A binder for this site on the IrrE N-terminal-like domain-containing protein from Bifidobacterium had to meet opposite charges on a single surface. One side offered arginines and a lysine among tyrosines, while the other placed acidic side chains beside a leucine and a methionine. The problem was to cover nonpolar surface without stranding the neighbouring polar groups, which give up water when they are buried.

Target sequence: MTYGAMRRAIVGLPVTISSALLPNGLWGCYDNENRVILIDRRLTYTAKRCVLTHELLHWRHGDAGCSNDRSKRERRTRWQTARLLIDPAELALAERMYDDDLWSIADELNVTTQVLTDYRATLNTSPNRIKERFFNA

The starting design was a helical minibinder of 77 residues: MGILKRLLDAYDYAKEVNTPEAREFGERFAELRRRLVEPRQILLEGNNEEAKRRYRALRREAKALLEEFYRRYPEDQ

The predicted pose of the binder on its target:
């Protein structure tokens, strides 16, 4: 599901997506009070795809805006984003093609390197956690 | 999401745009998708340097075509 396909699929939902120029270092945000997602206009389509998925998860969960006491919730959302966007079979294929080349693997999967790194972090806790039972929303 | 799905999504969008130029892009997307199937299948089964080279070359061509298409027909207003 590409960024454009996502935008088209969610047109009927009670959430507004808008492209904007955001402050440096901010790729997207979700305003739960107004049900608005902002995505930085300068991002690549790959980055927009990842950011929109992340902000849609905040919308689905009704998460209040950007708060420092939300770091666990933000980490969980990053893990959920990575699990939605990365198919383990496609990752295994990409790793066979590109070995340790993080950028080539992420590019093959149409995700940012951040999303790929987040996915791998979900695998580093314990072997039991690779079954992904607790990461399925 | 692999390059095959990206080409399919672009093909669907090109059909929606439905200008003669967009239809030509759509035909090229479909052709590249067909050419990617065999080397991808070989790589699913194991390492093969020739299949890697062919897959990477076709993928580079596909990415260039996708970039050109979305430059002419942007999805983000």
């Amino acid at each position: 599901m590409t960024y454009g396909a996502m935008r088209r699929a969610i047109v009927g939902l009670p959430v507004t997506i808008s492209s904007a120029l955001l402050p440096n270092g901010l790729w997207g945000c979700y305003d739960n009070e107004n049900r608005v997602i902002l995505i930085d206009r300068r991002l690549t389509y790959t980055a927009k795809r990842c950011v929109l998925t992340h902000e849609l998860l905040h919308w689905r969960h009704g998460d209040a805006g950007c708060s420092n006491d939300r770091s666990k919730r933000e980490r969980r959302t990053r893990w959920q984003t990575a699990r939605l966007l990365i198919d383990p079979a496609e990752l295994a294929l990409a790793e066979r093609m590109y070995d340790d080349d993080l950028w080539s693997i992420a590019d093959e999967l149409n995700v940012t390197t951040q999303v790929l790194t987040d996915y791998r972090a979900t695998l580093n806790t314990s072997p039991n956690r690779i079954k992904e039972r607790f990461f399925n929303a | 999401m692999g390059i095959l799905k990206r080409l399919l999504d672009a093909y669907d969008y090109a059909k929606e745009v439905n200008t003669p130029e967009a239809r030509e892009f759509g035909e090229r997307f479909a052709e590249l998708r067909r050419r990617l199937v065999e080397p991808r299948q070989i790589l699913l089964e194991g390492n093969n340097e020739e299949a890697k080279r062919r897959y990477r070359a076709l993928r580079r061509e596909a990415k260039a075509l996708l970039e050109e298409f979305y430059r002419r027909y942007p999805e983000d207003q």

All structures and effects on binding were computed, and none was tested experimentally. Each mutation was made in the working design, the best variant up to that point, and judged against it.

## Trial 1: Y55I

Once Y55I was introduced into the binder's third helix, the predicted interaction weakened. The tyrosine had rested against target M97 and E108 and hydrogen-bonded to the latter. Isoleucine lacks both ring and hydroxyl, but the variant could not be placed reliably on the target, so its contacts remained unknown.

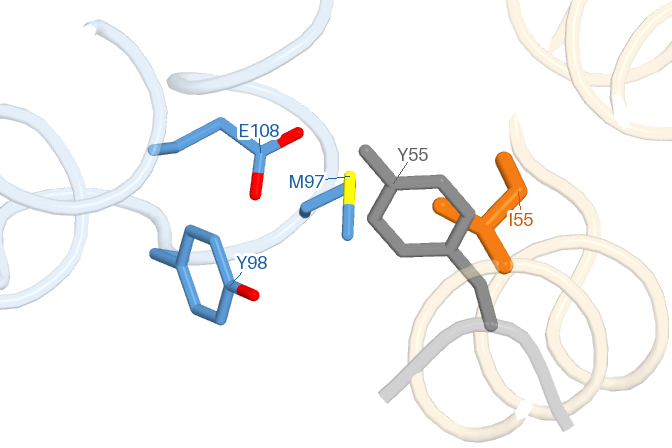
Y55I near target M97, Y98 and E108, with the old side chain gray, the new one orange and target residues blue. Only one of the repeated predictions is pictured each time, with dashes for its possible hydrogen bonds; the text goes by what most predictions agree on, which may be fewer bonds.

## Trial 2: D9N

In a word, the prediction for D9N, in the first helix, was worse. Aspartate had lain against target T2 and hydrogen-bonded to its backbone, whereas asparagine only grazed target M1 and T2. The neutral amide was probably a poorer acceptor than the carboxylate, although packing also shifted around binder L43, L44 and Y55.

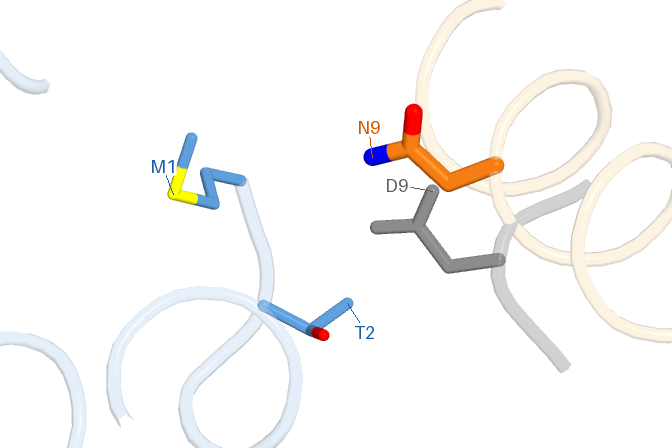
D9N beside target M1 and T2.

## Trial 3: M1E

The M1E variant, altered at the binder's N-terminus, was predicted to bind as well as the working design. Methionine had contacted target M1, T2 and R49. Glutamate kept the main-chain hydrogen bond to target L109, bonded to the backbone of target M1 and T2, and formed a salt bridge with R49. The cost of desolvating its charge may have cancelled these gains, and methionine stayed.

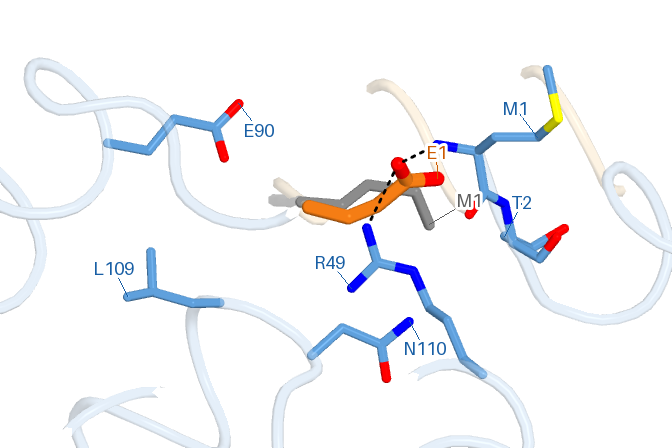
M1E among target M1, T2, R49 and L109.

## Trial 4: Y55F

Y55F likely made the binder looser. Phenylalanine still touched target M97 but lost both the packing and the hydrogen bond with E108. Since the mutation removed only the hydroxyl, that group appeared to contribute something the ring alone could not.

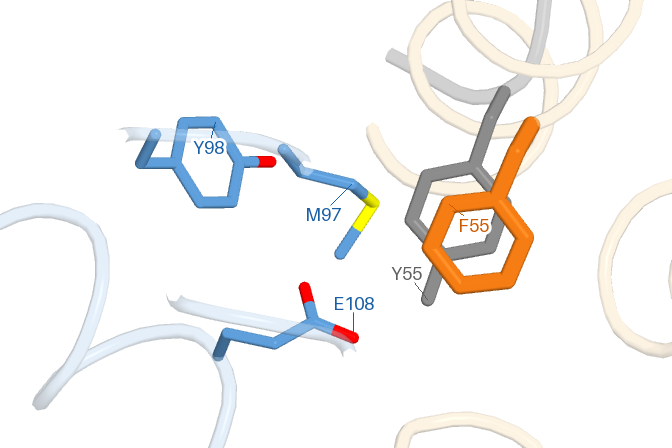
Y55F with target M97, Y98 and E108.

## Trial 5: R59G

With R59G engineered into its third helix, the binder was modelled as an essentially unchanged partner. Arginine had formed salt bridges with target D107 and E108, while glycine made no lasting contact. Other binder residues may have compensated, as K63 paired with E108 and R6 bonded to the D107 backbone. The mutation was not carried forward.

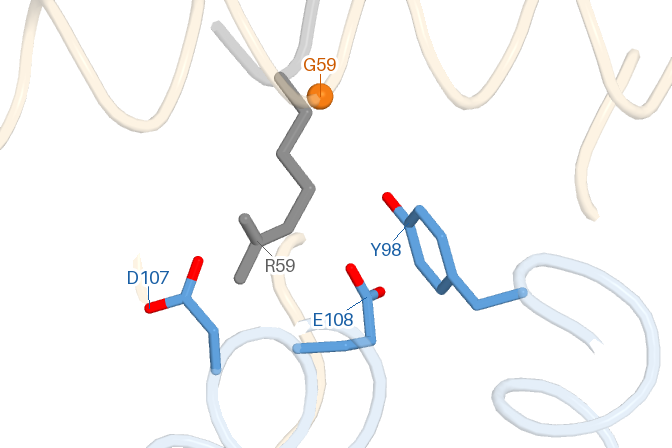
R59G opposite target Y98, D107 and E108.

## Trial 6: M1I

Once M1I was introduced, the computed interaction strengthened, and this variant became the working design. In place of methionine's contacts with target M1, T2, R49 and L109, isoleucine made a backbone hydrogen bond to target E90. Binder R6 and D9 gained contacts with target T2, and binder E75 exchanged target G4 and R8 for packing against Y45. These changes did not clearly explain the gain, and later models put I1 back near methionine's site, so its placement was uncertain.

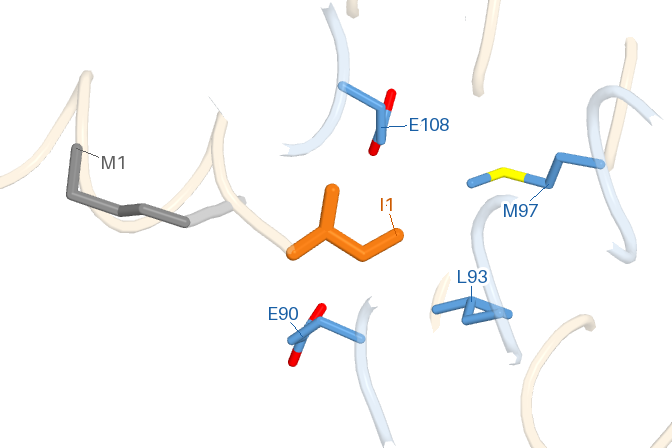
M1I near target E90, L93, M97 and E108, with the old binder laid onto the new pose.

## Trial 7: L43F

The one-word prediction for L43F, in the second helix, was better. Leucine had touched target M97, whereas phenylalanine spread across L93, R96 and M97 and kept the backbone hydrogen bond to R96. The broader ring plausibly covered this largely nonpolar patch more fully. Nearby, binder N47 gained a hydrogen bond to target R96 as K52 lost one, and binder K52 and R56 settled against target M97. The mutation was kept.

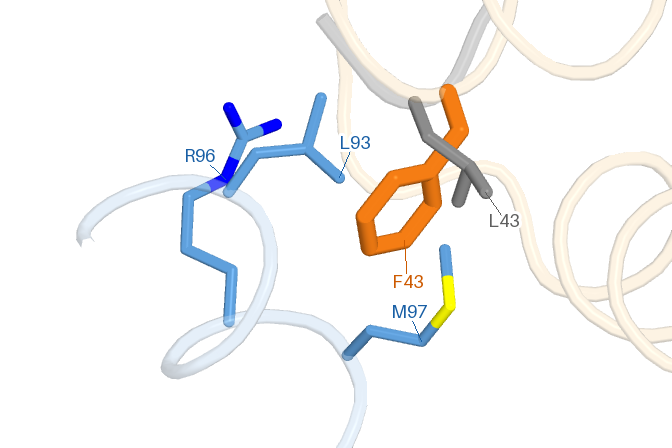
L43F against target L93, R96 and M97.

## Trial 8: R40N

The R40N variant, also in the second helix, was predicted to be a far worse binder than the working design. Arginine had by now formed a salt bridge with target E90, but the shorter, neutral asparagine found no stable partner. Binder I1 also lost its hold on target M1, R49 and L109, so the penalty may have reflected both the missing charge pair and a displaced N-terminus.

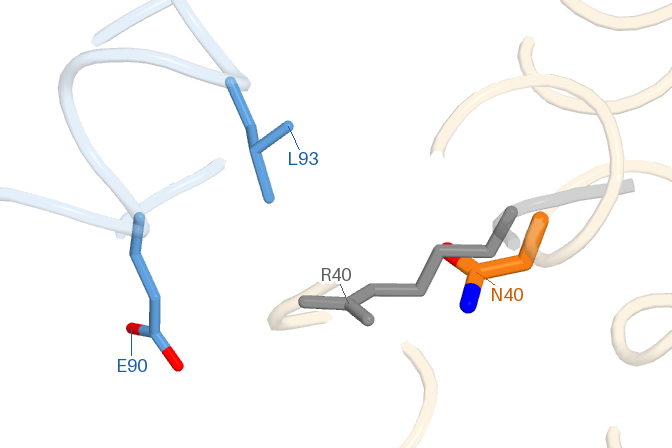
R40N near target E90 and L93.

## Trial 9: G2H

G2H, in the N-terminal loop, likely loosened binding. Glycine had only brushed target E108, while histidine hydrogen-bonded to target E90 and leaned on L109 and N110. However, binder I1 again lost its contacts with target M1, R49 and L109. The added side chain seemed to gain its contacts at a greater cost to its neighbour.

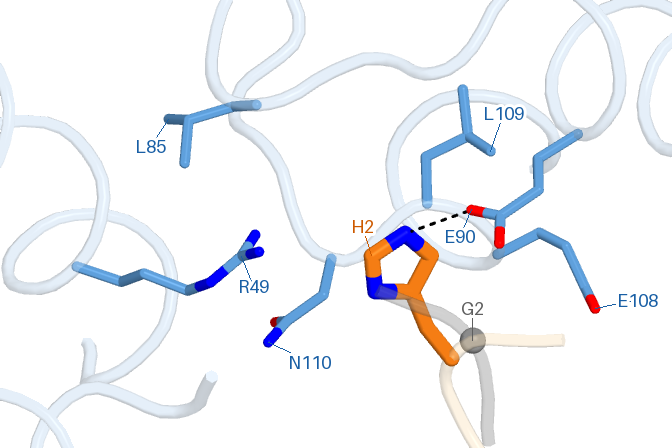
G2H among target R49, E90, E108, L109 and N110.

## Trial 10: Y55S

With Y55S built in, the binder was expected to be a far looser partner. Serine retained contact with target M97 but none with E108, and the hydrogen bonds from binder D9 to target T2 and from binder L44 to target R96 disappeared. Read alongside Y55F, this suggested that the hydroxyl was useful only when a ring carried it far enough to reach E108.

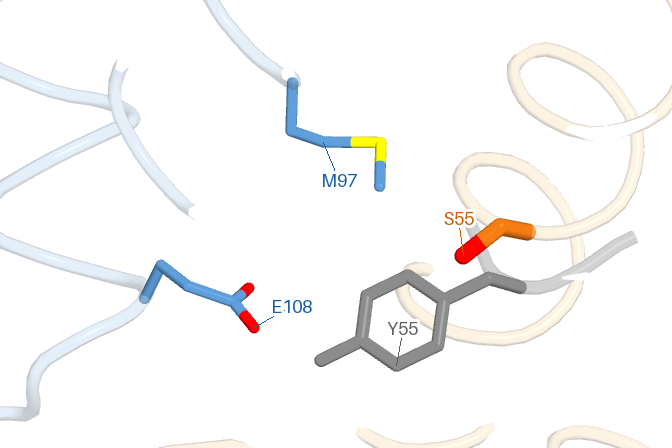
Y55S beside target M97 and E108.

## Trial 11: E75L

Once E75L was introduced into the C-terminal loop, the modelled interaction strengthened, and the mutation joined the working design. Leucine kept glutamate's contacts with target Y3 and Y45 and replaced a hydrogen bond to the G4 backbone with packing. A nonpolar side chain probably suited these aromatic surroundings better. Binder D76 also gained a hydrogen bond to target Y3 and a salt bridge with R7, although binder D9 lost its bond to the target T2 backbone and binder Y13 left target R8.

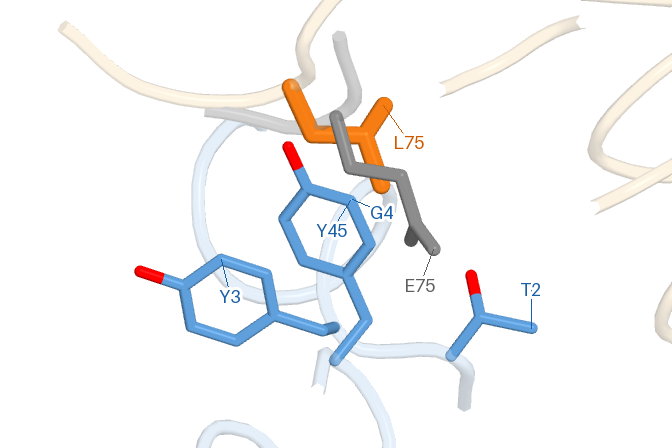
E75L with target T2, Y3, G4 and Y45.

## Trial 12: R59Y

Summed up in a word, the computed result of R59Y was worse. Tyrosine still lay against target D107 and E108 and hydrogen-bonded to D107, but both salt bridges were gone. Charge loss alone was an incomplete explanation, because glycine had been tolerated in an earlier background. The bulky ring may have prevented the compensation that glycine allowed.

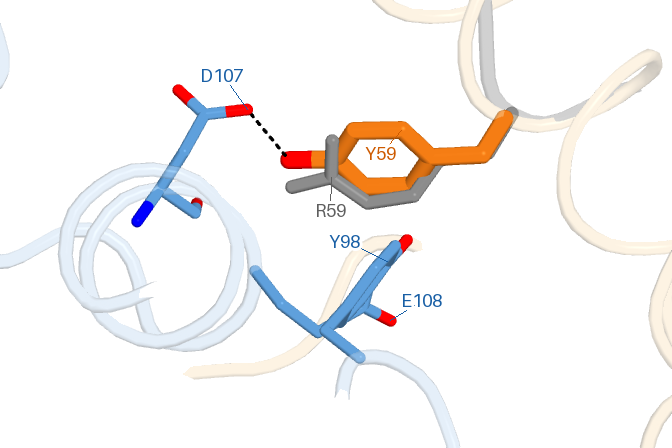
R59Y facing target Y98, D107 and E108.

## Trial 13: L75R

The L75R variant was modelled as a much poorer binder than the working design. Arginine kept the contact with target G4 and the backbone bond to Y45, but gave up leucine's packing against Y3 and Y45 and brought a positive charge close to target R8. Binder D76 also lost its hydrogen bond to target Y3. Repulsion probably compounded the loss of nonpolar contact.

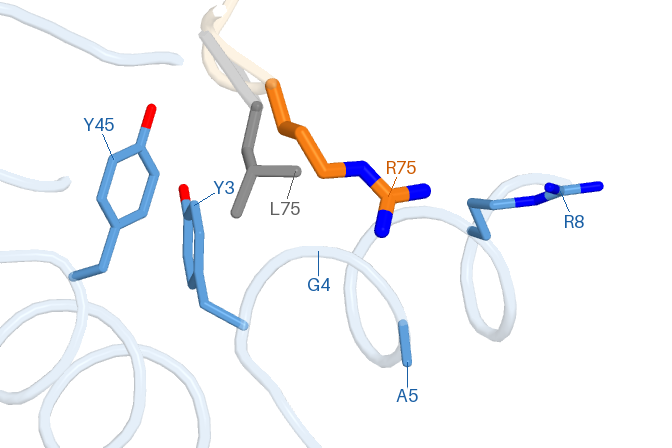
L75R near target Y3, G4, R8 and Y45.

## Trial 14: I1T

I1T likely left the binder neither tighter nor looser, and it was not adopted. Isoleucine had nestled against target M1, R49 and N110 with a main-chain bond to L109, whereas threonine merely skimmed target E90. The contacts did not explain why this loss was tolerated, although both side chains are β-branched and may have shaped the terminus similarly.

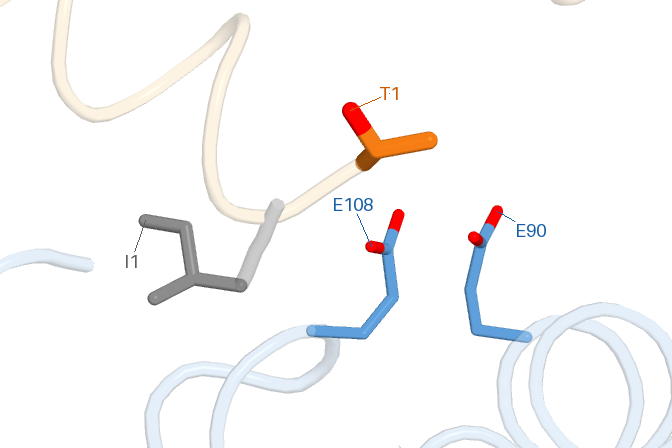
I1T near target E90 and E108, with the old binder superimposed on the new pose.

## Trial 15: I1W

Engineering in I1W gave the target a looser predicted partner. Tryptophan left isoleucine's site for target L93 and M97, while binder F43 lost contact with target L93 and binder L75 with target Y3. The large indole may have competed for surface that F43 already covered.

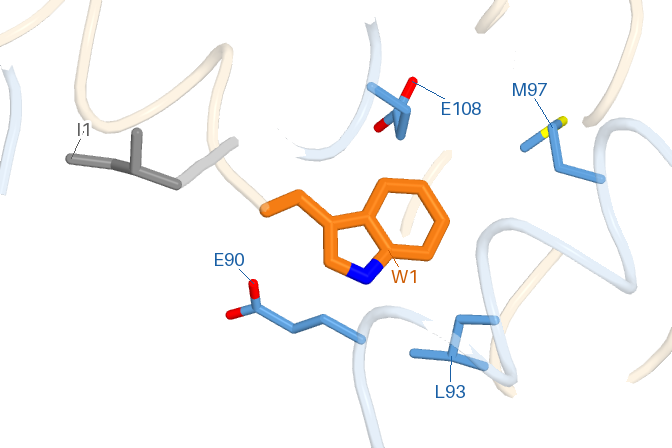
I1W near target E90, L93, M97 and E108, with the old binder overlaid on the new pose.

## Trial 16: K63Q

Once K63Q was introduced into the third helix, predicted binding weakened. Lysine had lain against target D107 and formed a salt bridge with it, while glutamine made no persistent contact. A long polar side chain apparently could not replace the positive charge.

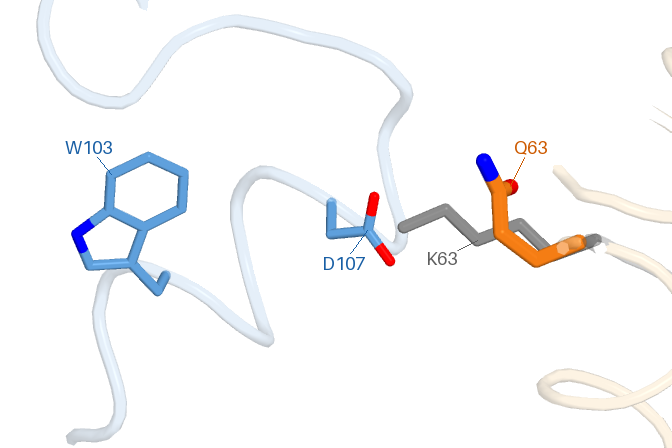
K63Q beside target W103 and D107.

## What the predictions favored

The best design carried M1I, L43F and E75L. It was predicted to bind far better than the start, and its interface was modelled with confidence.

Final sequence: IGILKRLLDAYDYAKEVNTPEAREFGERFAELRRRLVEPRQIFLEGNNEEAKRRYRALRREAKALLEEFYRRYPLDQ

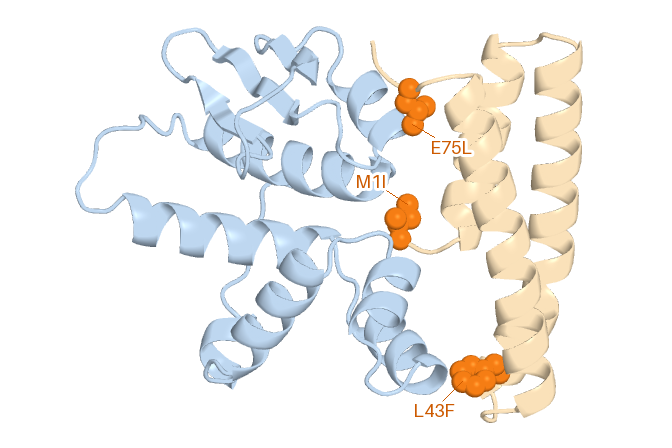
The final complex, with the target pale blue, the binder pale orange and the side chains that differ from the start as orange spheres.

The predictions favored two areas of nonpolar packing bordered by matched charges. In the first, an aromatic ring at binder position 43 covered target L93, R96 and M97, and tyrosine at 55 bridged target M97 and E108, where isoleucine, phenylalanine and especially serine fell short. In the second, leucine at binder position 75 met target Y3, G4 and Y45, while binder D76, which was never varied, paired with target R7 and K48.

Around these areas, the models preferred binder D9 against target T2, binder K63 against target D107, and arginine at binder position 40, although its salt bridge to target E90 was not seen in every model. Binder position 59 accepted arginine or glycine but fared worse with tyrosine. The N-terminus did best with isoleucine or threonine followed by glycine. The predictions argued against bulky rings at binder positions 1 and 2, neutral amides at 9, 40 and 63, and a positive charge at 75, next to target R8.